# Designing a minibinder against a GlcG protein

This site on the GlcG protein from Hyphomicrobiales mixes exposed hydrophobic side chains with charged groups and open stretches of backbone. A binder has to cover the greasy patches while supplying partners for the polar atoms it shields from water.

The target sequence is: MSVMRETLTLSHSGAVQALVAAIAHAEKIGVPQCIFIVDVSGETITSIRMDGAKYLSMHTARAKARTAASSNAPTGTMSFEFGTAAGIASQGGVTHLPGGLPIRFGRRLAGAIGVGSGTGDQDFEVARAALAAIGADAV

The starting minibinder, 77 residues long, is: GLKEALEDMKELAKELEDIKAAGEINISLEMAKEGFYLAYRALAYMASNPNTEEGEKIKKEAYDQAKYLSDVLYFFL

Predicted starting complex, target first:
């Protein structure tokens, strides 16, 4: 058994392209956002707070990205009770708030994106635009 | 206890609604944390509340208020 394994990871070039597409879509729908793109370990590759986005979305968008990377799944499916407890226990590192998506290529996790300041549907719409722009798997 | 938590949640939800009605989209991180801690404490108090008719009424009211507080908070997040 090998002590090493290969892993897929999003490059900073890919992260920037995804970010630019997310920004363009947020501008198109008129909803300023905070956007975080993280690697498979939940560490930020790039982020932005668009002018007019809500301050607290810098915290929640990061948590959405980290949660999506950790779970390899969209955010927003935890119960109210569990999500509240998990958010407190992780000191804001995990969230049940919708707007986080895994970034996958060929069903392999490469990172995640988290989007905040809109409604849950708007946040996901922006995130999906970013995924489409870099040819990531649809979520 | 649970009645005190219920009143605290009502007060905070009122304050948040007033901020929203004033046209503000931002609250402090401390205020947001307070909201989530209040909701969490209410859920914990429900687990220890008596299983009487009166206790069940208070539990339902507190749960509904915690959900409402969470929905009001969501606007700022």
């Amino acid at each position: 058994m090998s002590v090493m394994r290969e892993t897929l990871t999003l490059s900073h070039s890919g992260a920037v392209q995804a970010l630019v597409a997310a920004i363009a879509h947020a501008e198109k729908i008129g909803v300023p956002q905070c956007i975080f793109i993280v690697d498979v370990s939940g560490e930020t590759i790039t982020s932005i707070r668009m002018d007019g986005a809500k301050y607290l979305s810098m915290h929640t968008a990061r948590a959405k990205a980290r949660t999506a990377a950790s779970s390899n799944a969209p955010t927003g499916t935890m119960s109210f009770e569990f999500g509240t407890a998990a958010g407190i226990a992780s000191q804001g590192g995990v969230t049940h708030l919708p707007g986080g998506l895994p970034i996958r290529f060929g069903r392999r996790l490469a990172g995640a994106i988290g989007v905040g300041s809109g409604t849950g549907d708007q946040d996901f719409e922006v995130a999906r635009a970013a995924l489409a722009a870099i040819g990531a798997d649809a979520v | 206890g649970l009645k005190e938590a219920l009143e605290d949640m009502k007060e905070l939800a009122k304050e948040l609604e007033d901020i929203k009605a004033a046209g503000e989209i931002n609250i402090s991180l401390e205020m947001a944390k307070e909201g989530f801690y209040l909701a969490y404490r209410a859920l914990a108090y429900m687990a220890s509340n008596p299983n009487t008719e009166e206790g069940e009424k208070i539990k339902k009211e507190a749960y509904d208020q915690a959900k409402y507080l969470s929905d009001v908070l969501y606007f700022f997040l």

None of these binders has been made or assayed, so all structures and effects on binding are predictions. Each round changes the baseline, meaning the best design so far, and is compared with it.

In the starting model, a binder loop and the beginning of helix 2 lie against target K54, Y55, L56 and H59. Binder helices 2 and 3 meet the target helix bearing F80, E81, A85 and I88, while the binder's C-terminal end reaches target S57, T60, L97 and their neighbours.

## The binder's loop and C-terminal end

Q: How does I25→Q/F75→D compare with the starting design?

A: The pair is predicted to be neutral, and the baseline stays. In the binder loop, I25 rests against target K54, whereas glutamine gives up that packing and hydrogen-bonds to the backbone of target G52. In helix 3, D75 keeps the backbone hydrogen bond that F75 makes to K54. Elsewhere, binder Y37 loses contact with target I88. The gains and losses may roughly cancel.

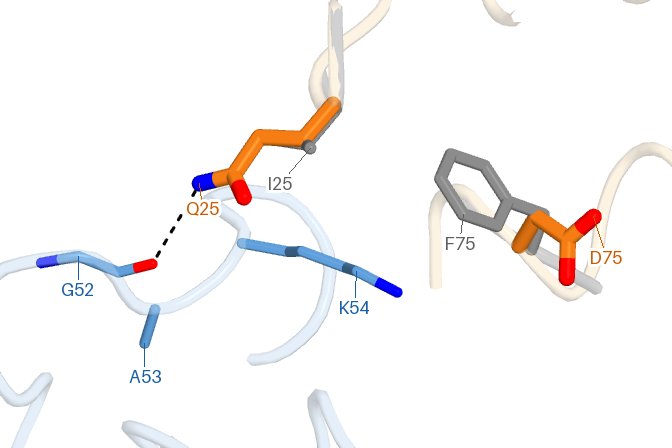
I25→Q/F75→D beside target G52, A53 and K54, with old side chains in gray, new ones in orange and target residues in blue. In every panel, a dashed line is a polar contact in that particular model; the description keeps to bonds found in a majority of the models.

Q: What does F75→Y do?

A: It ranks about level with the baseline and is not kept. Both residues hydrogen-bond to target K54 through the binder's backbone. Since aspartate does so too, the placement of the main chain seems to matter more here than the side chain.

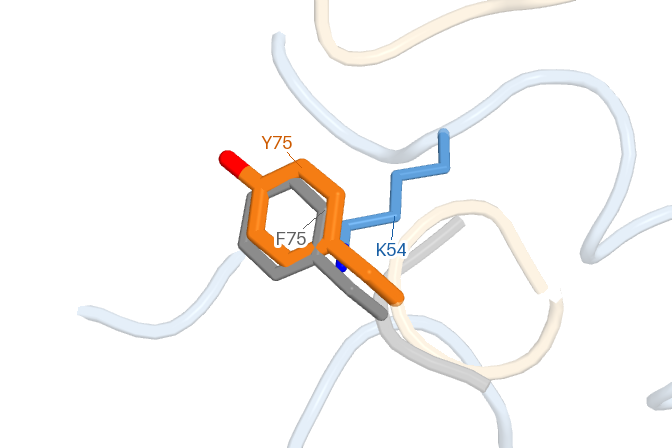
F75→Y next to target K54.

Q: One step along helix 3, how does F76→I fare?

A: It ranks far lower and is discarded. Binder F76 only grazes target K54 and L56, yet with isoleucine the binder cannot be placed reliably on the target. Such light contacts do not explain the drop. The ring may support the binder's own structure, or a β-branched residue may suit this helix poorly.

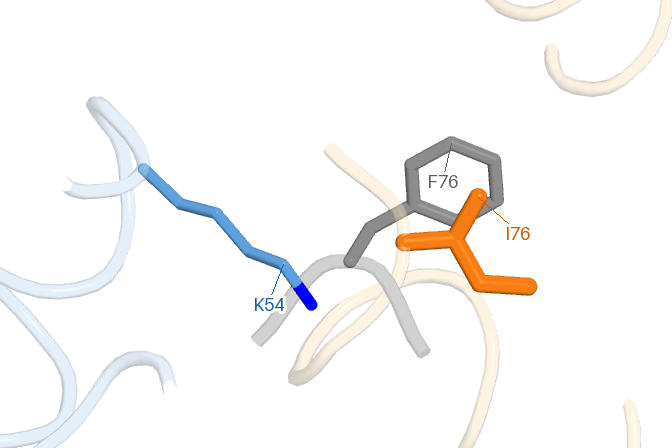
F76→I near target K54.

Q: What follows from L77→A, at the binder's C-terminus?

A: The ranking hardly moves, so leucine stays. L77 lies against target L56, T60 and L97, and its backbone hydrogen-bonds to S57 and T60. Alanine keeps all of this except the reach to L97. Around target L56, binder A32 comes into contact as I27 and L29 drop away. The preserved backbone bonds may be why a much smaller side chain is tolerated.

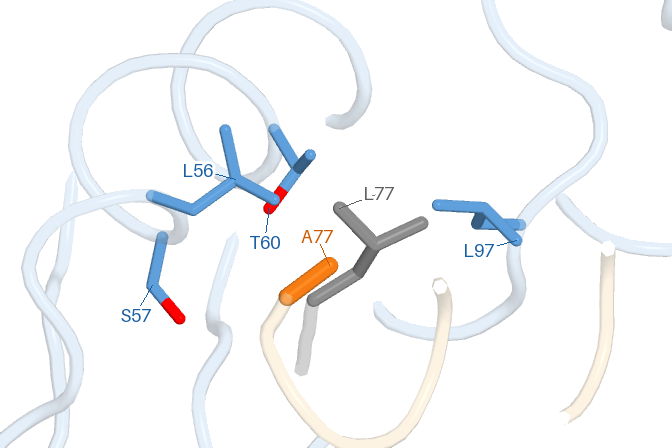
L77→A among target L56, S57, T60 and L97.

## The helical face and the adjoining loop

Q: In helix 2, what is the effect of Y37→V?

A: It is predicted to be neutral and is not carried forward. Binder Y37 leans on target I88, which the shorter valine scarcely reaches. This particular hydrophobic contact appears to contribute little.

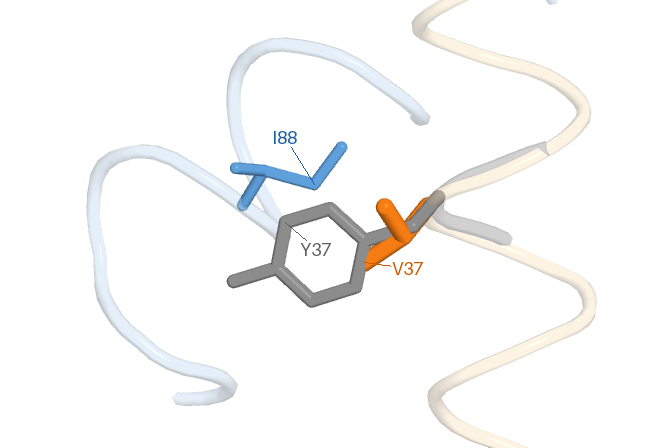
Y37→V opposite target I88.

Q: Where does N26→M/Y37→E rank?

A: It is far inferior by the score and is dropped. In the baseline, binder N26 sits against target Y55 and hydrogen-bonds to its backbone, while Y37 touches target I88. The variant yields no trustworthy complex. Methionine lacks asparagine's hydrogen-bonding amide, and glutamate brings a charge toward a hydrophobic residue, so either or both could be responsible.

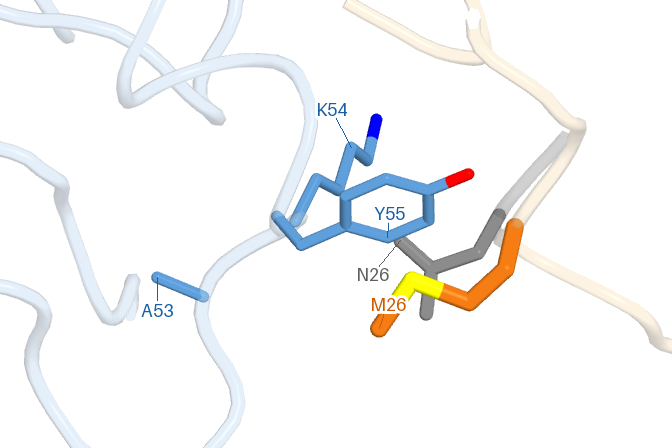
N26→M alongside target A53, K54 and Y55.

Q: How does the design respond to S70→H in helix 3?

A: It becomes a better predicted binder, and S70→H enters the baseline. Serine touches only target F80. Histidine keeps that contact and extends to target H96, packing against it and forming a hydrogen bond. A ring with polar nitrogens plausibly suits this spot between an aromatic and a polar neighbour. The gain comes even though binder Y37 loses contact with target I88, and binder L43 with target F80.

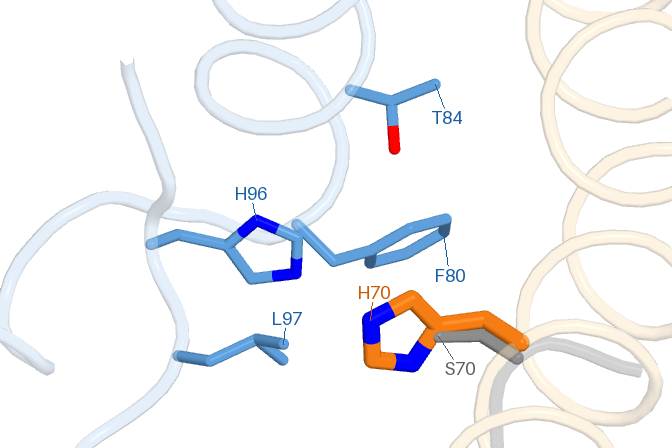
S70→H with target F80, T84, H96 and L97.

## Around target L56 and F80

Q: With H70 in place, what does I27→F do in the loop?

A: The change is predicted to be strongly deleterious, and isoleucine stays. Binder I27 nestles against target L56, but the phenylalanine variant has no dependable binding arrangement. Both side chains are hydrophobic, which suggests that size and shape matter here, with a flat ring fitting less well than a branched aliphatic group.

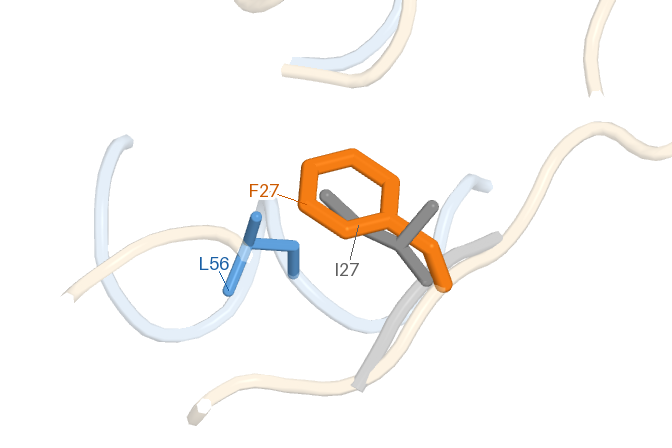
I27→F beside target L56.

Q: What is the outcome of F76→Y?

A: The design ranks about the same, leaving the baseline as it is. Like phenylalanine, tyrosine only brushes target K54 and L56. Set beside the large loss with isoleucine, this suggests that an aromatic ring at binder position 76 is useful for something other than direct contact.

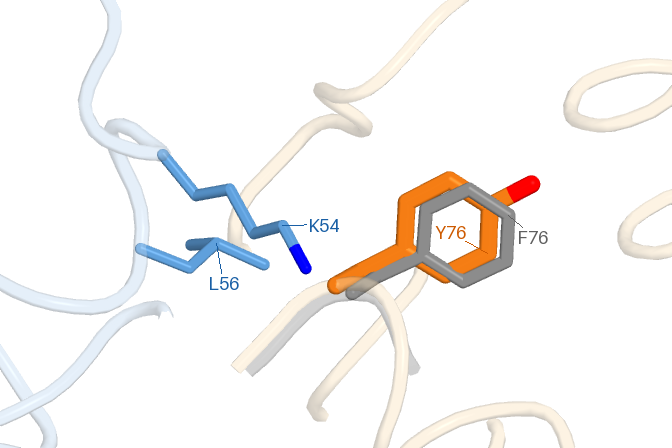
F76→Y near target K54 and L56.

Q: How does A32→D/A66→L compare with the baseline?

A: It is a far poorer predicted binder, and neither change is kept. Binder A32 in helix 2 lies just within reach of target L56, and A66 in helix 3 touches target F80. No reliable complex emerges for the variant. Aspartate may put a charge in greasy surroundings, and leucine may crowd F80, but the round cannot separate these possibilities.

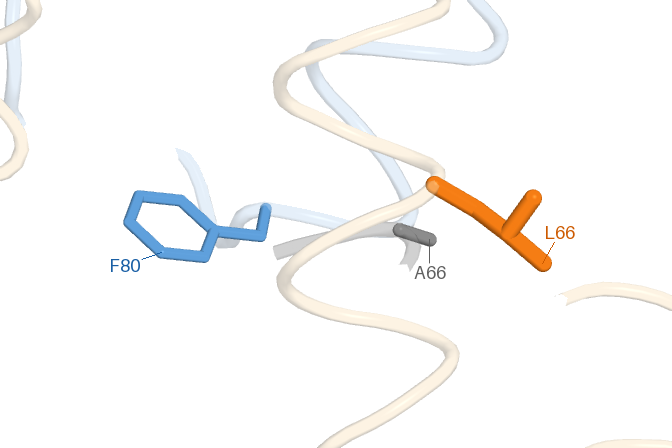
A66→L facing target F80.

Q: And A32→F/L43→N, both in helix 2?

A: This pair ranks far lower and is set aside. In the baseline, binder A32 skims target L56 and L43 rests on target E81, while the variant's placement is too uncertain to read. Phenylalanine could be too bulky, and asparagine offers less nonpolar surface and favors helices less than leucine. Both replacements of A32 come with a second change, so its role remains unproven.

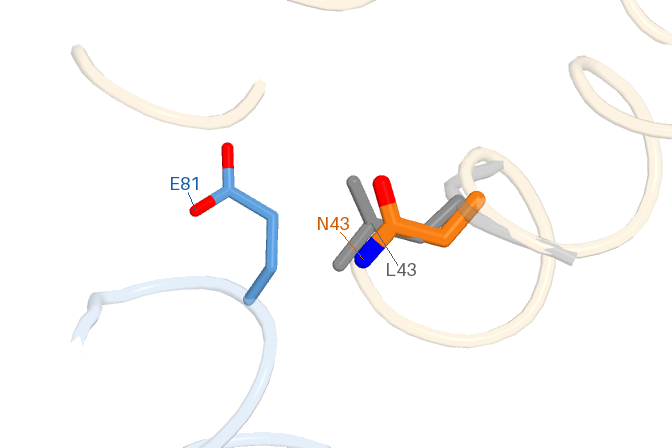
L43→N next to target E81.

## The target's F80 helix and K54 region

Q: What happens with Y63→W in helix 3?

A: The predicted effect is neutral, and tyrosine remains. In the current baseline, binder Y63 contacts target F80 and E81 and hydrogen-bonds to E81. Tryptophan preserves the packing without the hydrogen bond. Either that bond is worth little, or the larger ring makes up for it.

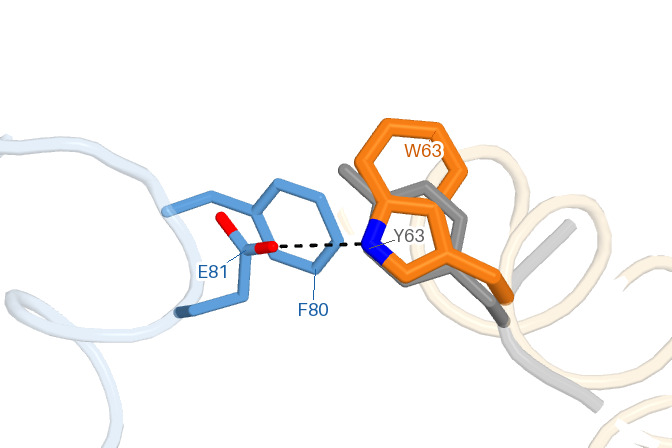
Y63→W against target F80 and E81.

Q: How does N26→Y/Y40→V fare?

A: By the score it is far inferior, so the baseline holds. Binder N26 hydrogen-bonds to the backbone of target Y55, and Y40 in helix 2 covers target A85 and I88. With both changed, the model finds no convincing way to seat the binder. Tyrosine is probably too long to reproduce asparagine's bond, and valine may be too short to cover the patch, though neither effect is isolated.

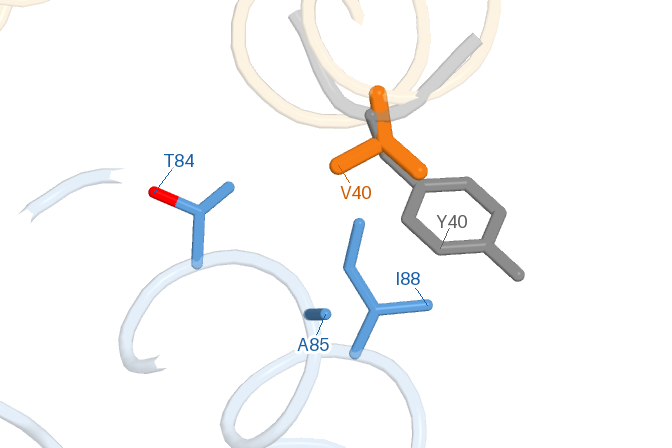
Y40→V across from target T84, A85 and I88.

Q: What does I25→K/A39→I do to the ranking?

A: The design ranks higher, and both changes join the baseline. Binder K25 keeps isoleucine's packing against target K54, presumably through its long hydrocarbon stem, and adds a hydrogen bond to the backbone of target G52. In helix 2, A39 has no consistent contact, whereas I39 reaches target F80 and T84.

Binder L43 also regains target F80, although packing is lost between binder Y63 and target E81, H70 and target H96, and Y74 and target P98. Lysine combines contacts that isoleucine and glutamine make separately, and I39 seems to fill a gap, but the credit cannot be divided between them.

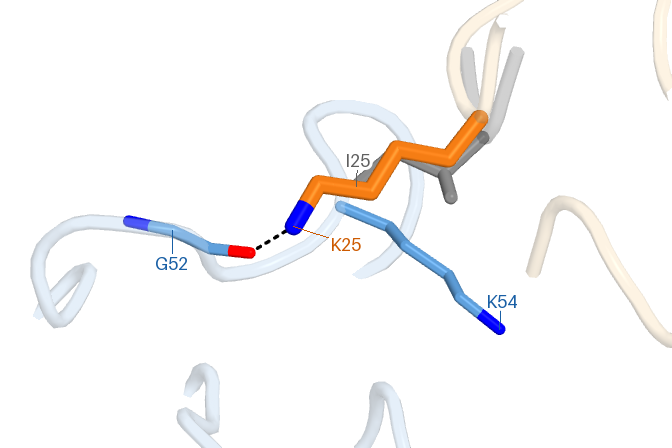
I25→K beside target G52 and K54.

Q: On this baseline, what comes of A44→V in helix 2?

A: It is predicted to be beneficial and is carried forward. Neither alanine nor valine touches the target consistently, so direct contact does not explain the gain. Elsewhere, binder F36 now meets target T84, Y63 and H70 recover their packing against target E81 and H96 respectively, and L43 leaves target F80. Valine may subtly adjust how the binder's helices sit together.

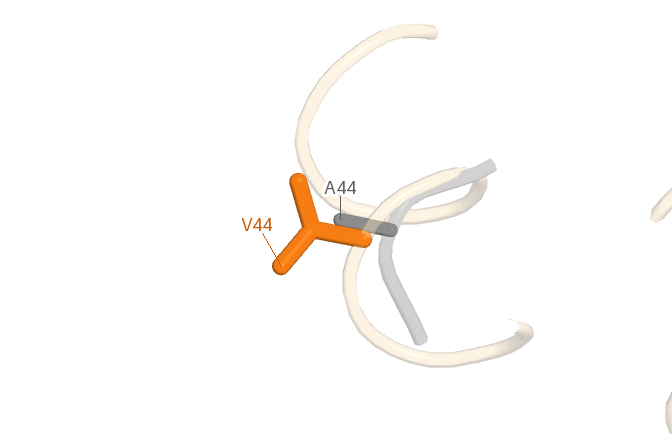
A44→V, with no target residue near enough to be drawn.

Q: Where does I27→H/L43→F stand?

A: It ranks far below the baseline and is not adopted. Binder H27 still touches target L56, and F43 adds target F80 to leucine's contact with E81. However, binder F36, H70 and L77 lose their packing against target T84, H96 and L97 respectively. A ring at position 27 may fit poorly, as I27→F suggests, or the bulkier F43 may displace its neighbours.

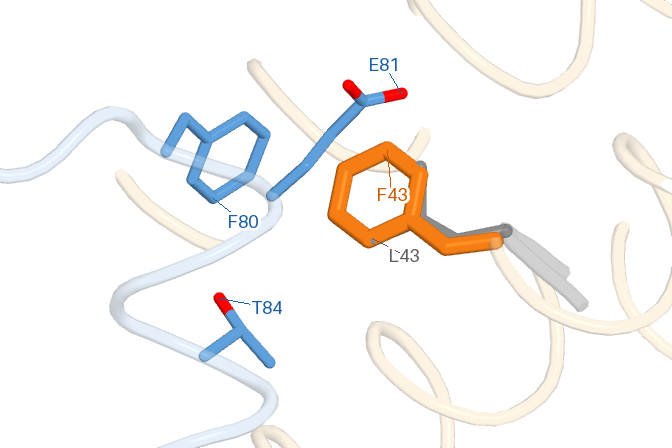
L43→F with target F80, E81 and T84.

Q: What is the effect of N26→L?

A: The result is a much poorer predicted binder, and asparagine stays. Leucine is similar in size and still lies against target Y55, but the hydrogen bond to that residue's backbone disappears. Farther away, binder L43 gains target F80 and T84, while F36 and I39 lose T84 and H70 loses its packing against target H96. This round isolates position 26 and points to the amide as the important feature, consistent with the losses in the pairs containing methionine or tyrosine there.

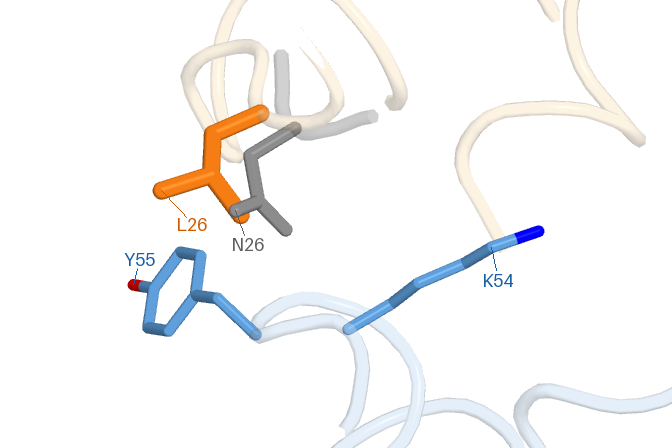
N26→L alongside target K54 and Y55.

## The whole interface

The best design carries I25→K/A39→I/A44→V/S70→H. It ranks far higher than the start, and its interface is predicted with confidence.

Its sequence is: GLKEALEDMKELAKELEDIKAAGEKNISLEMAKEGFYLIYRALVYMASNPNTEEGEKIKKEAYDQAKYLHDVLYFFL

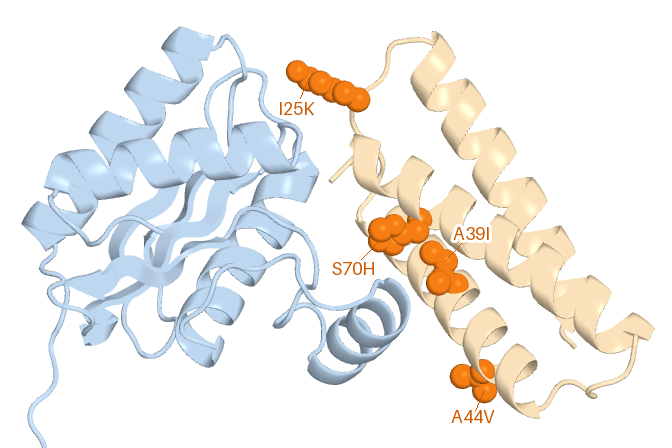
The final complex, with the target in pale blue, the binder in pale orange and side chains that differ from the start as orange spheres.

Along target G52 to L56, the predictions favor a binder loop that combines hydrogen bonds to the target backbone with compact hydrophobic packing. The clearest preferences are asparagine at position 26 and isoleucine at 27. Lysine fits at 25, though its benefit is seen only together with I39.

Around target F80, T84 and H96, they favor histidine at binder position 70, which both packs and hydrogen-bonds, with aliphatic I39 and L43 and an aromatic residue at 63 nearby. Binder Y40 covers target A85 and I88, although its contribution is never isolated, and V44 appears to help indirectly.

At the binder's C-terminal end, Y74 contacts target L97, P98 and G120 but is never varied. Positions 75 and 77 bond through their backbones and tolerate the side chains tried, while 76 prefers an aromatic ring.

The predictions argue against removing the amide at binder position 26, placing a ring at 27 or putting isoleucine at 76. More tentatively, because the evidence comes from paired changes, they favor keeping 32 and 66 small and leaving Y40 and L43 in place.